Designing a minibinder against uracil phosphoribosyltransferase

An arginine stands out at this site on uracil phosphoribosyltransferase, its positive charge set among leucines and aromatic rings. A helical minibinder of 90 residues lies across it. The structures and binding effects described here are plausible, but they are computed and not measured.

Target sequence: MAQVFVSDHPLVQHKLTLLRDVNTEPKRFRELLKEITWLLLYEATKDLKVEEWPVTSPMGSTVGRKLTEEIAFCPILRAGLGMIDPALELIPGAQIWHIGIYRDHETLQPIEYYTSLPKKATAQVAIILDPMLATGGSAVAAVDLLKRIGVPRIKFVGMIAAPEGLERLHQIHPDVDVYVASVDEYLTPEPQKPGDPPAGYIVPGLGDAGDRQFGTK

Starting binder: MSEAERELRQILDKAIDKFERKVDDIDDDEDFSDLWLEIMDEFIDEILDVLIESGGEFSEDIKEYVKELFEEFEETFEKAKEKLEEKREQ

The two are predicted to dock like this:
């Protein structure tokens, strides 16, 4: 069964609270997103494989450890873009594979408009980056693409998830571990009367992560 | 060149022009990253508008063209990042 890691670290919860705050301006939103991404990636990378590596410090020689696997970070465009910089700060040699997918409203099929995926996997671990796992549609489509090129281990890192999206992802891809700061209460249903919010928003959520990062409405 | 390709090219040219006009005034990594994110977000949003207006039906030629446009923008970004790093070392 797939694992869902929900951080209970006080700093993660503090920063998530500020991230949710409607008064948080876009620049601060981006800063918080980066900070939480660092903390969640610390957890998501705990099982990376290492090998012994001799190293000499100014005080002498010892045997250290170095990463042995190629890692790819896979931002789902556009909201995942803000998570790239902290990811590369942690693993500067990692590859970046952009995933541009939207859902056709009428057919419900994912439409790939841009990817920078290689034809065959050049990394053993791919970490999907998206602030929100809402309906699960984009996450499922991203995992489909990564499995198609042969990536053996796939993880998802985001800020918040809806229970509905986690369930959908894990029903289709039970092998994908998810790392988030919160699993929220629900997705908004189809509007029933004037004034109801549009469907598919995470509640309590943080709004639209793309709009919050860039100040669009 | 198709009408969609012309629109997509104009979107890239606008994005590069906006980026190049603003980047010369930037001297730290955080502001550089913020500018890149802002421009990339606009670029993606406009690209998607064109693709969605086509009804989601587009040829492999259009998909390949979109990929070429992203690569050209990334190259512009990398050149500017190298220039910023050189300024800091002086």
């Amino acid at each position: 069964m797939a694992q869902v890691f929900v951080s209970d670290h006080p700093l993660v919860q503090h920063k998530l609270t500020l991230l949710r705050d409607v008064n948080t301006e876009p620049k601060r939103f981006r800063e918080l997103l980066k900070e939480i991404t660092w903390l969640l990636l610390y957890e998501a990378t705990k099982d990376l494989k290492v090998e012994e590596w001799p190293v000499t410090s100014p005080m002498g020689s010892t045997v250290g450890r170095k990463l042995t696997e190629e890692i790819a970070f896979c931002p789902i465009l556009r909201a995942g873009l803000g998570m790239i910089d902290p990811a590369l700060e942690l693993i500067p040699g990692a590859q970046i594979w952009h995933i541009g997918i939207y859902r056709d409203h009428e057919t419900l099929q994912p439409i790939e408009y841009y990817t920078s995926l290689p034809k065959k996997a050049t990394a053993q671990v791919a970490i999907i980056l998206d602030p929100m796992l809402a309906t699960g549609g984009s996450a499922v489509a991203a995992v489909d693409l990564l499995k198609r090129i042969g990536v053996p281990r796939i993880k998802f890192v985001g800020m918040i998830a809806a229970p509905e999206g986690l369930e959908r992802l894990h029903q289709i891809h039970p092998d994908v571990d998810v790392y988030v700061a919160s699993v929220d209460e629900y997705l908004t249903p189809e509007p029933q009367k004037p004034g109801d919010p549009p469907a598919g928003y995470i509640v309590p959520g943080l709004g639209d992560a793309g709009d919050r990062q860039f100040g669009t409405k | 060149m198709s009408e969609a390709e012309r629109e997509l090219r104009q979107i890239l040219d606008k994005a590069i022009d906006k980026f190049e006009r603003k980047v010369d005034d930037i001297d730290d990594d955080e502001d550089f990253s913020d500018l890149w994110l802002e421009i990339m977000d606009e670029f993606i949003d406009e690209i998607l508008d064109v693709l969605i207006e086509s009804g989601g039906e587009f040829s492999e030629d259009i998909k390949e063209y979109v990929k070429e446009l992203f690569e050209e923008f990334e190259e512009t970004f990398e050149k500017a990042k190298e220039k910023l790093e050189e300024k800091r070392e002086q």

Each variant is compared with the baseline, the best design so far. All mutations are in the binder, whose second helix supplies most of the starting interface, helped by a loop and the third helix.

1. Leucine 48, in the second helix, rests on the target's Tyr102 and Tyr113, and phenylalanine 70, in the third, on its Tyr114. Does changing leucine 48 to alanine and phenylalanine 70 to aspartate make a better binder? No, it is predicted to be a far poorer one. No reliable bound pose emerges. Losing hydrophobic cover for the tyrosines is a likely cause, though the two mutations cannot be separated here.

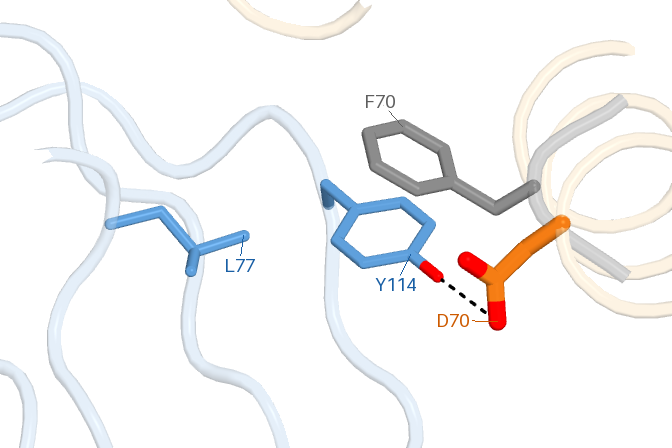
Phenylalanine 70 to aspartate near the target's Leu77 and Tyr114, with the old side chain gray, the new one orange and target residues blue. These views use one predicted model apiece and draw its polar contacts as dashes; some don't hold up in repeat predictions, and the text doesn't count them.

2. Aspartate 29, in the second helix, has no lasting contact with the target. Does aspartate 29 to methionine compromise binding? No, the variant is expected to match the baseline. Methionine finds no steady partner either, which probably explains the tie, although the binder's Phe58 picks up the target's Tyr102.

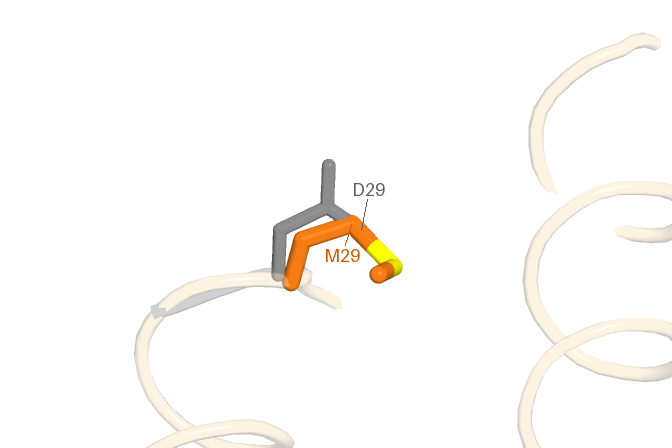
Aspartate 29 to methionine, with no target residue near enough to draw.

3. Glutamate 38, in the second helix, grazes the target's Phe214, while leucine 48 lies against its Tyr102 and Tyr113. What is expected of glutamate 38 to aspartate with leucine 48 to alanine? Binding is likely to be severely impaired. Asp38 forms a salt bridge with the target's Arg30, but Ala48 only brushes Tyr102. The binder's Leu37 and Ile44 also lose the target's Gly82 and Arg78, respectively. The new ion pair apparently cannot offset the looser packing.

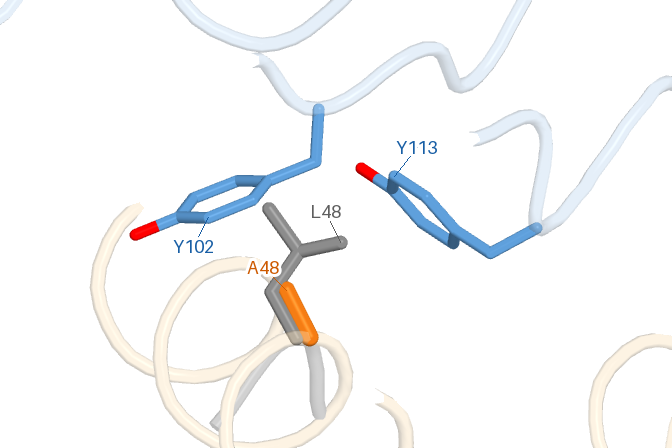
Leucine 48 to alanine beside the target's Tyr102 and Tyr113.

4. Leucine 37, in the second helix, nestles against the target's Leu81, Gly82 and Phe214, and leucine 48 covers its Tyr102 and Tyr113. Which way would leucine 37 to alanine with leucine 48 to asparagine move binding? Sharply downward, by prediction. The binder has no dependable placement, so there are no new contacts to read. Shedding hydrophobic surface at two separate points along the helix may leave too little to seat it.

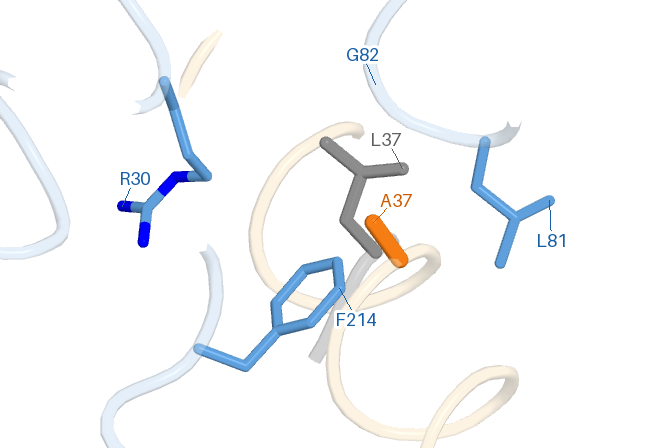
Leucine 37 to alanine near the target's Arg30, Leu81, Gly82 and Phe214.

5. Aspartate 41, in the second helix, touches the target's Phe214 and Arg78 and forms a salt bridge with the arginine. Does aspartate 41 to methionine hurt binding? No, it is predicted to help, and the variant becomes the baseline. Met41 keeps both neighbours and extends to the target's Gly210 and Gln213. The binder's Glu38 now presses on Phe214, and its Asp45 on Arg78. A long, flexible, nonpolar side chain seems to fill this space well enough to outweigh the lost salt bridge.

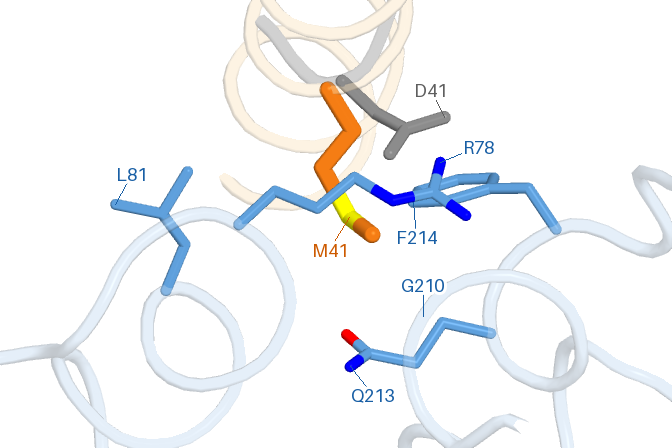
Aspartate 41 to methionine among the target's Arg78, Leu81, Gly210, Gln213 and Phe214.

6. Glutamate 30, in the second helix, pairs with the target's Lys27 but sits near its like-charged Glu31. Phenylalanine 58, in the loop, meets the target's Tyr102, Ile111 and Tyr113. Does glutamate 30 to leucine with phenylalanine 58 to tryptophan raise binding? It doesn't; computed binding is flat. Leu30 just skims the target's Lys34, and Trp58 keeps only Tyr113. Removing the glutamate may cancel an attraction and a repulsion together, while the larger ring reaches no new partner.

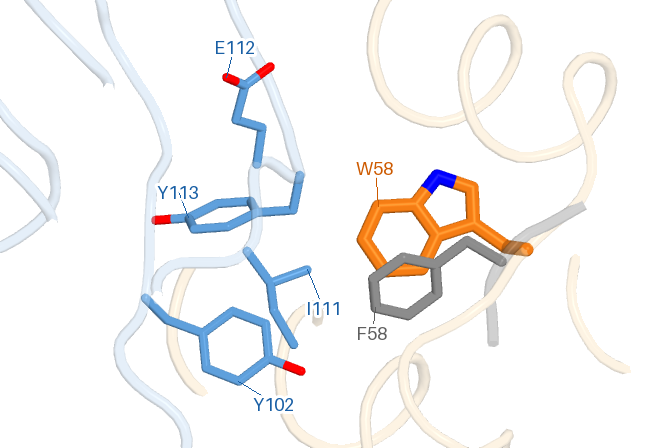
Phenylalanine 58 to tryptophan near the target's Tyr102, Ile111, Glu112 and Tyr113.

7. In the second helix, methionine 40 leans on the target's Leu81 and isoleucine 52 on its Tyr102. Does methionine 40 to tyrosine with isoleucine 52 to lysine give a better binder? Yes, by prediction it does, and both mutations carry forward. Each new side chain keeps the old partner. The binder's Lys67 gains a hydrogen bond to the backbone of the target's Thr115, and its Phe70 reaches Tyr113. The third helix may settle more snugly, but neither mutation can be credited alone.

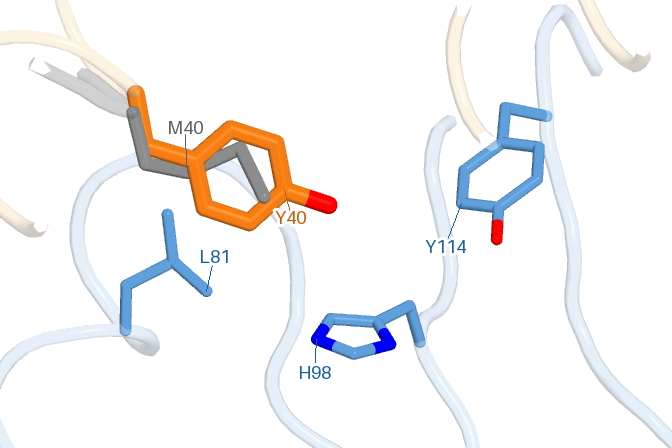
Methionine 40 to tyrosine near the target's Leu81, His98 and Tyr114.

8. Glutamate 38 now lies against the target's Phe214, and phenylalanine 70 against its Tyr113 and Tyr114. Does glutamate 38 to aspartate with phenylalanine 70 to asparagine compromise binding? Yes, and heavily in the model. Asp38 makes only glancing contact with the target's Arg30 and Phe214. Asn70 hydrogen-bonds to Tyr114 but gives up Tyr113, and the binder's Leu37, Met41 and Ile44 each lose some packing. The shorter side chains appear to loosen the interface more than the hydrogen bond can repay.

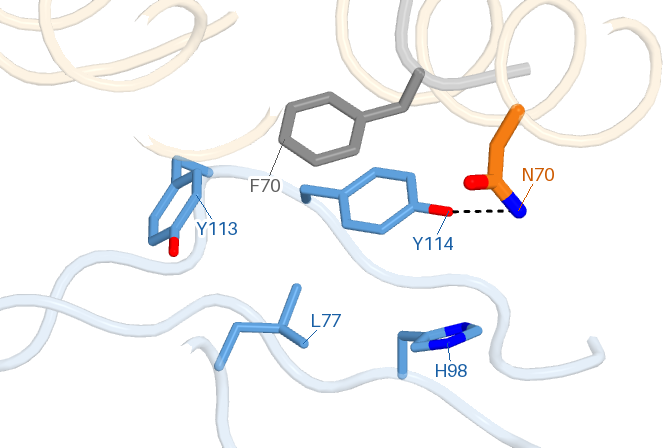
Phenylalanine 70 to asparagine near the target's Leu77, His98, Tyr113 and Tyr114.

9. Isoleucine 44, in the second helix, sits against the target's Leu77, Arg78 and Tyr113. What is the expected outcome of isoleucine 44 to valine? Binding is likely comparable to the baseline. Valine keeps the same partners, and the binder's Phe70 gains Leu77. A slightly smaller branched hydrophobic side chain seems sufficient here.

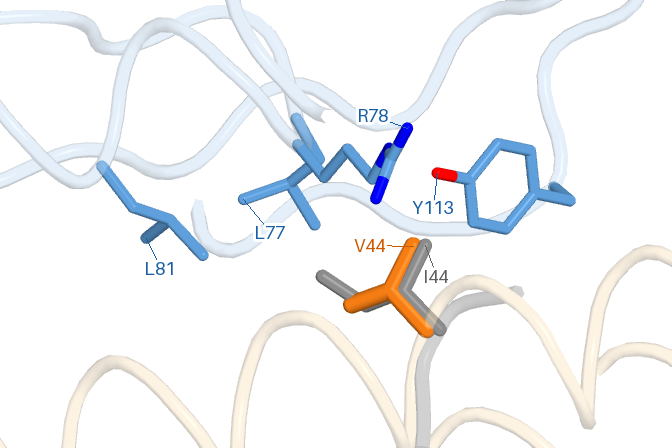
Isoleucine 44 to valine among the target's Leu77, Arg78, Leu81 and Tyr113.

10. Phenylalanine 70 spans the target's Tyr113 and Tyr114. In what direction, if any, would phenylalanine 70 to alanine move binding? Downward, the prediction says. Ala70 retains only Tyr114, and although the binder's Val66 also comes against that ring, its Lys67 loses the hydrogen bond to the target's Thr115. This lone mutation shows that Phe70 itself contributes, probably by covering the tyrosines and steadying the third helix.

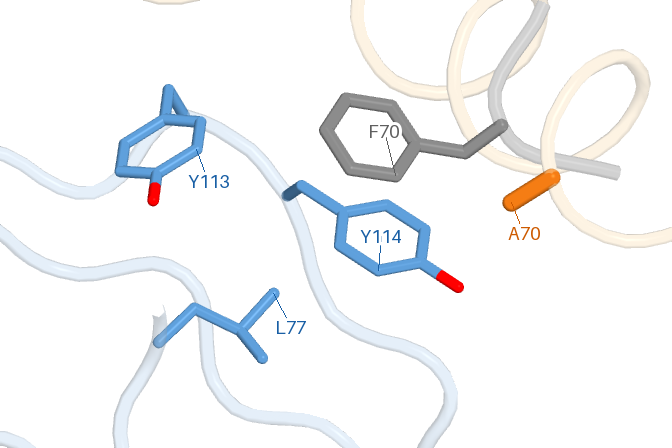
Phenylalanine 70 to alanine near the target's Leu77, Tyr113 and Tyr114.

11. Glycine 55, in the loop, lightly touches the target's Asp104. Does glycine 55 to lysine hurt binding? No, modelled binding is essentially unchanged. Despite the opposite charge nearby, Lys55 makes no stable contact, presumably because it stays in solvent.

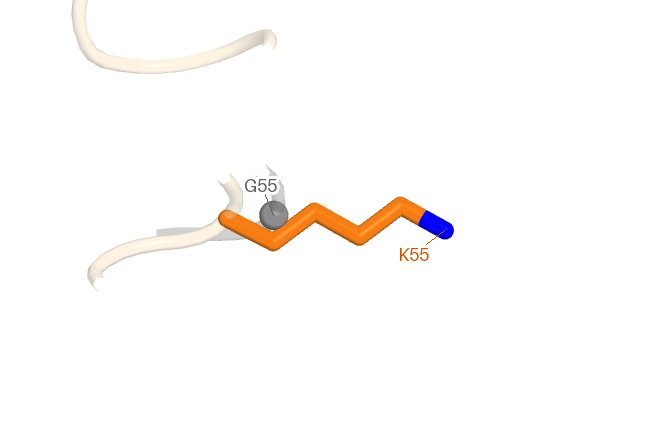
Glycine 55 to lysine, with no target residue within drawing range.

12. In the third helix, lysine 67 rests on the target's Tyr114 and hydrogen-bonds to its Thr115 backbone, while phenylalanine 70 covers Tyr113 and Tyr114. Does lysine 67 to glutamate with phenylalanine 70 to leucine raise binding? It doesn't; it lowers predicted binding greatly. Both new residues touch Tyr114, but the hydrogen bond and the reach to Tyr113 are gone, even as the binder's Leu51 gains Tyr102. Glutamate cannot donate a hydrogen bond as lysine does, and leucine lacks a flat ring, so either may contribute.

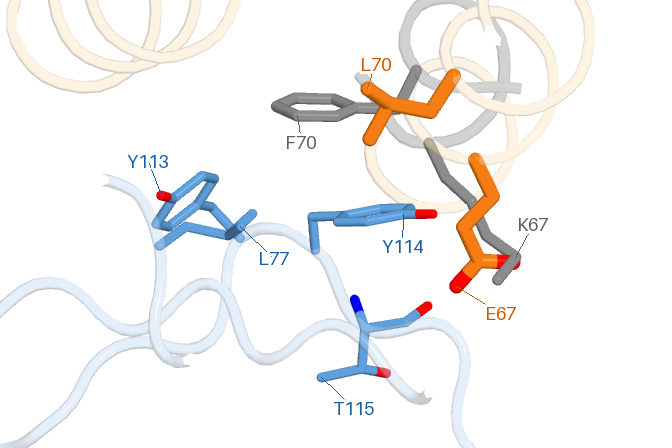
Lysine 67 to glutamate and phenylalanine 70 to leucine near the target's Leu77, Tyr113, Tyr114 and Thr115.

13. Leucine 48 still lies on the target's Tyr102 and Tyr113, and phenylalanine 58 on its Ile111. Does leucine 48 to glutamate with phenylalanine 58 to leucine make a better binder? Yes, it is computed to be better, and it becomes the baseline. Glu48 stays against both tyrosines and adds a hydrogen bond to Tyr113, while Leu58 touches Ile111 and Tyr113. The binder's Leu51 and Gly56 gain backbone hydrogen bonds to the target's Tyr102 and Asp104, respectively, though its Ile44 loses Tyr113. Unlike alanine or asparagine, glutamate may be long enough both to pack and to bond, but the gain belongs to the pair of mutations.

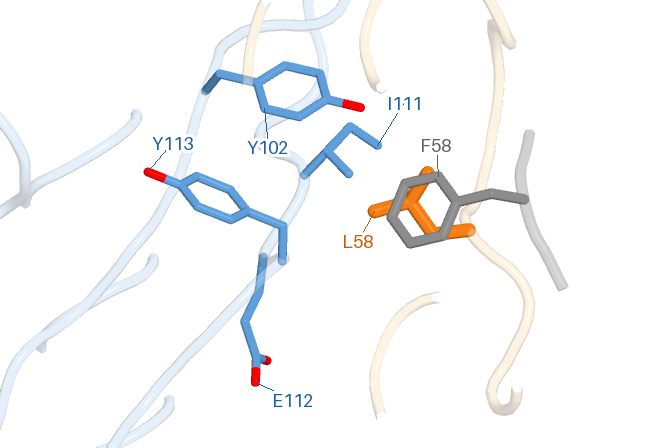
Phenylalanine 58 to leucine near the target's Tyr102, Ile111, Glu112 and Tyr113.

14. In the third helix, valine 66 brushes the target's Tyr113 and Tyr114, and glutamate 75 has no regular partner. Does valine 66 to isoleucine with glutamate 75 to glutamine compromise binding? No, it is predicted to match the baseline. Ile66 settles on Tyr113, and Gln75 remains unengaged. The binder's Lys63 gains a salt bridge with the target's Glu112, but the backbone hydrogen bonds from its Leu51 and Gly56 disappear. Gains and losses probably balance.

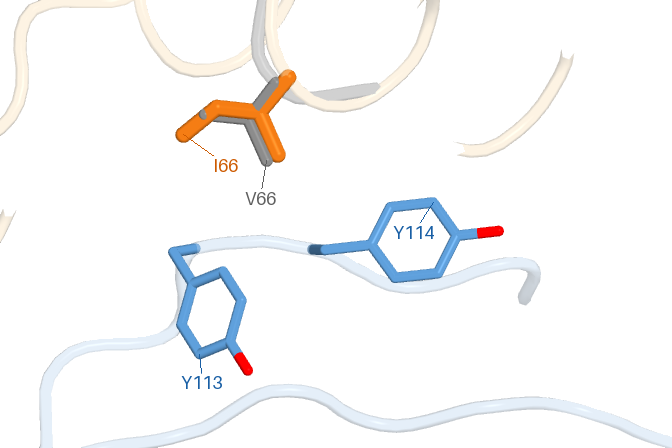
Valine 66 to isoleucine beside the target's Tyr113 and Tyr114.

15. Isoleucine 44 now contacts the target's Leu77 and Arg78, while serine 59, in the loop, holds no steady contact. What is expected of isoleucine 44 to valine with serine 59 to asparagine? Binding is likely on par with the baseline. Val44 keeps both partners and Asn59 finds none. The binder's Tyr40 reaches the target's His98 and its Lys63 pairs with Glu112, while its Gly56 loses the bond to Asp104. Valine again appears adequate.

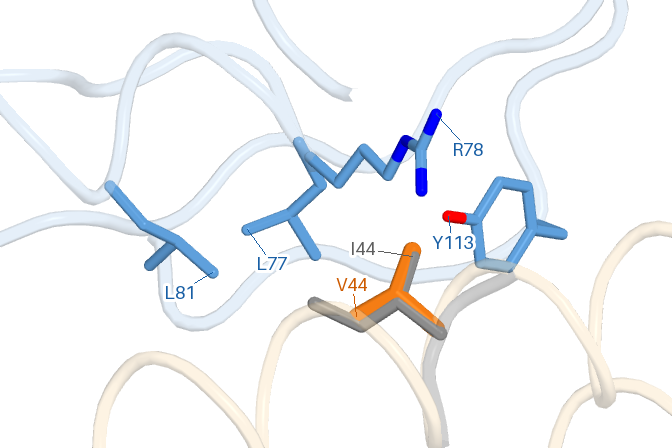
Isoleucine 44 to valine near the target's Leu77, Arg78, Leu81 and Tyr113.

The best design overall is variant 13, which carries Tyr40, Met41, Glu48, Lys52 and Leu58. It is predicted to bind far better than the starting design, with a confidently modelled interface.

Final binder: MSEAERELRQILDKAIDKFERKVDDIDDDEDFSDLWLEIYMEFIDEIEDVLKESGGELSEDIKEYVKELFEEFEETFEKAKEKLEEKREQ

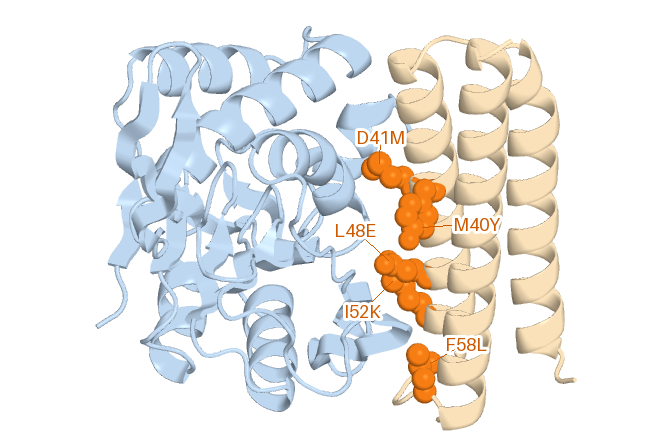
The whole final complex, with the target pale blue, the binder pale orange and side chains that differ from the start as orange spheres.

Against this target, the predictions favor close packing along the binder's second helix. The clearest gain is methionine at 41, lying against the target's Arg78 and Phe214, in place of a salt-bridging aspartate. Around it, the best design has Leu37 and Tyr40 on the target's Leu81, and position 44 accepts isoleucine or valine against Leu77 and Arg78. The binder's Glu30 and Asp34 face the target's positive Lys27 and Arg30 patch, though Glu30 appears replaceable.

At the target's tyrosines, the predictions favor enough length at binder position 48 to reach Tyr102 and Tyr113, whether leucine or glutamate paired with Leu58. Lys52 also rests on Tyr102, and arrives together with Tyr40. In the third helix, they favor phenylalanine at 70, with Lys67 bonding to the target's Thr115 backbone.

The predictions argue against trading away the ring at 70. Alanine or asparagine at 48, alanine at 37, aspartate at 38 and glutamate at 67 also warrant caution, although each is seen only alongside another mutation. The substitutions tried at 29, 55, 59 and 75, which make no steady contact with the target, offer no expected gain.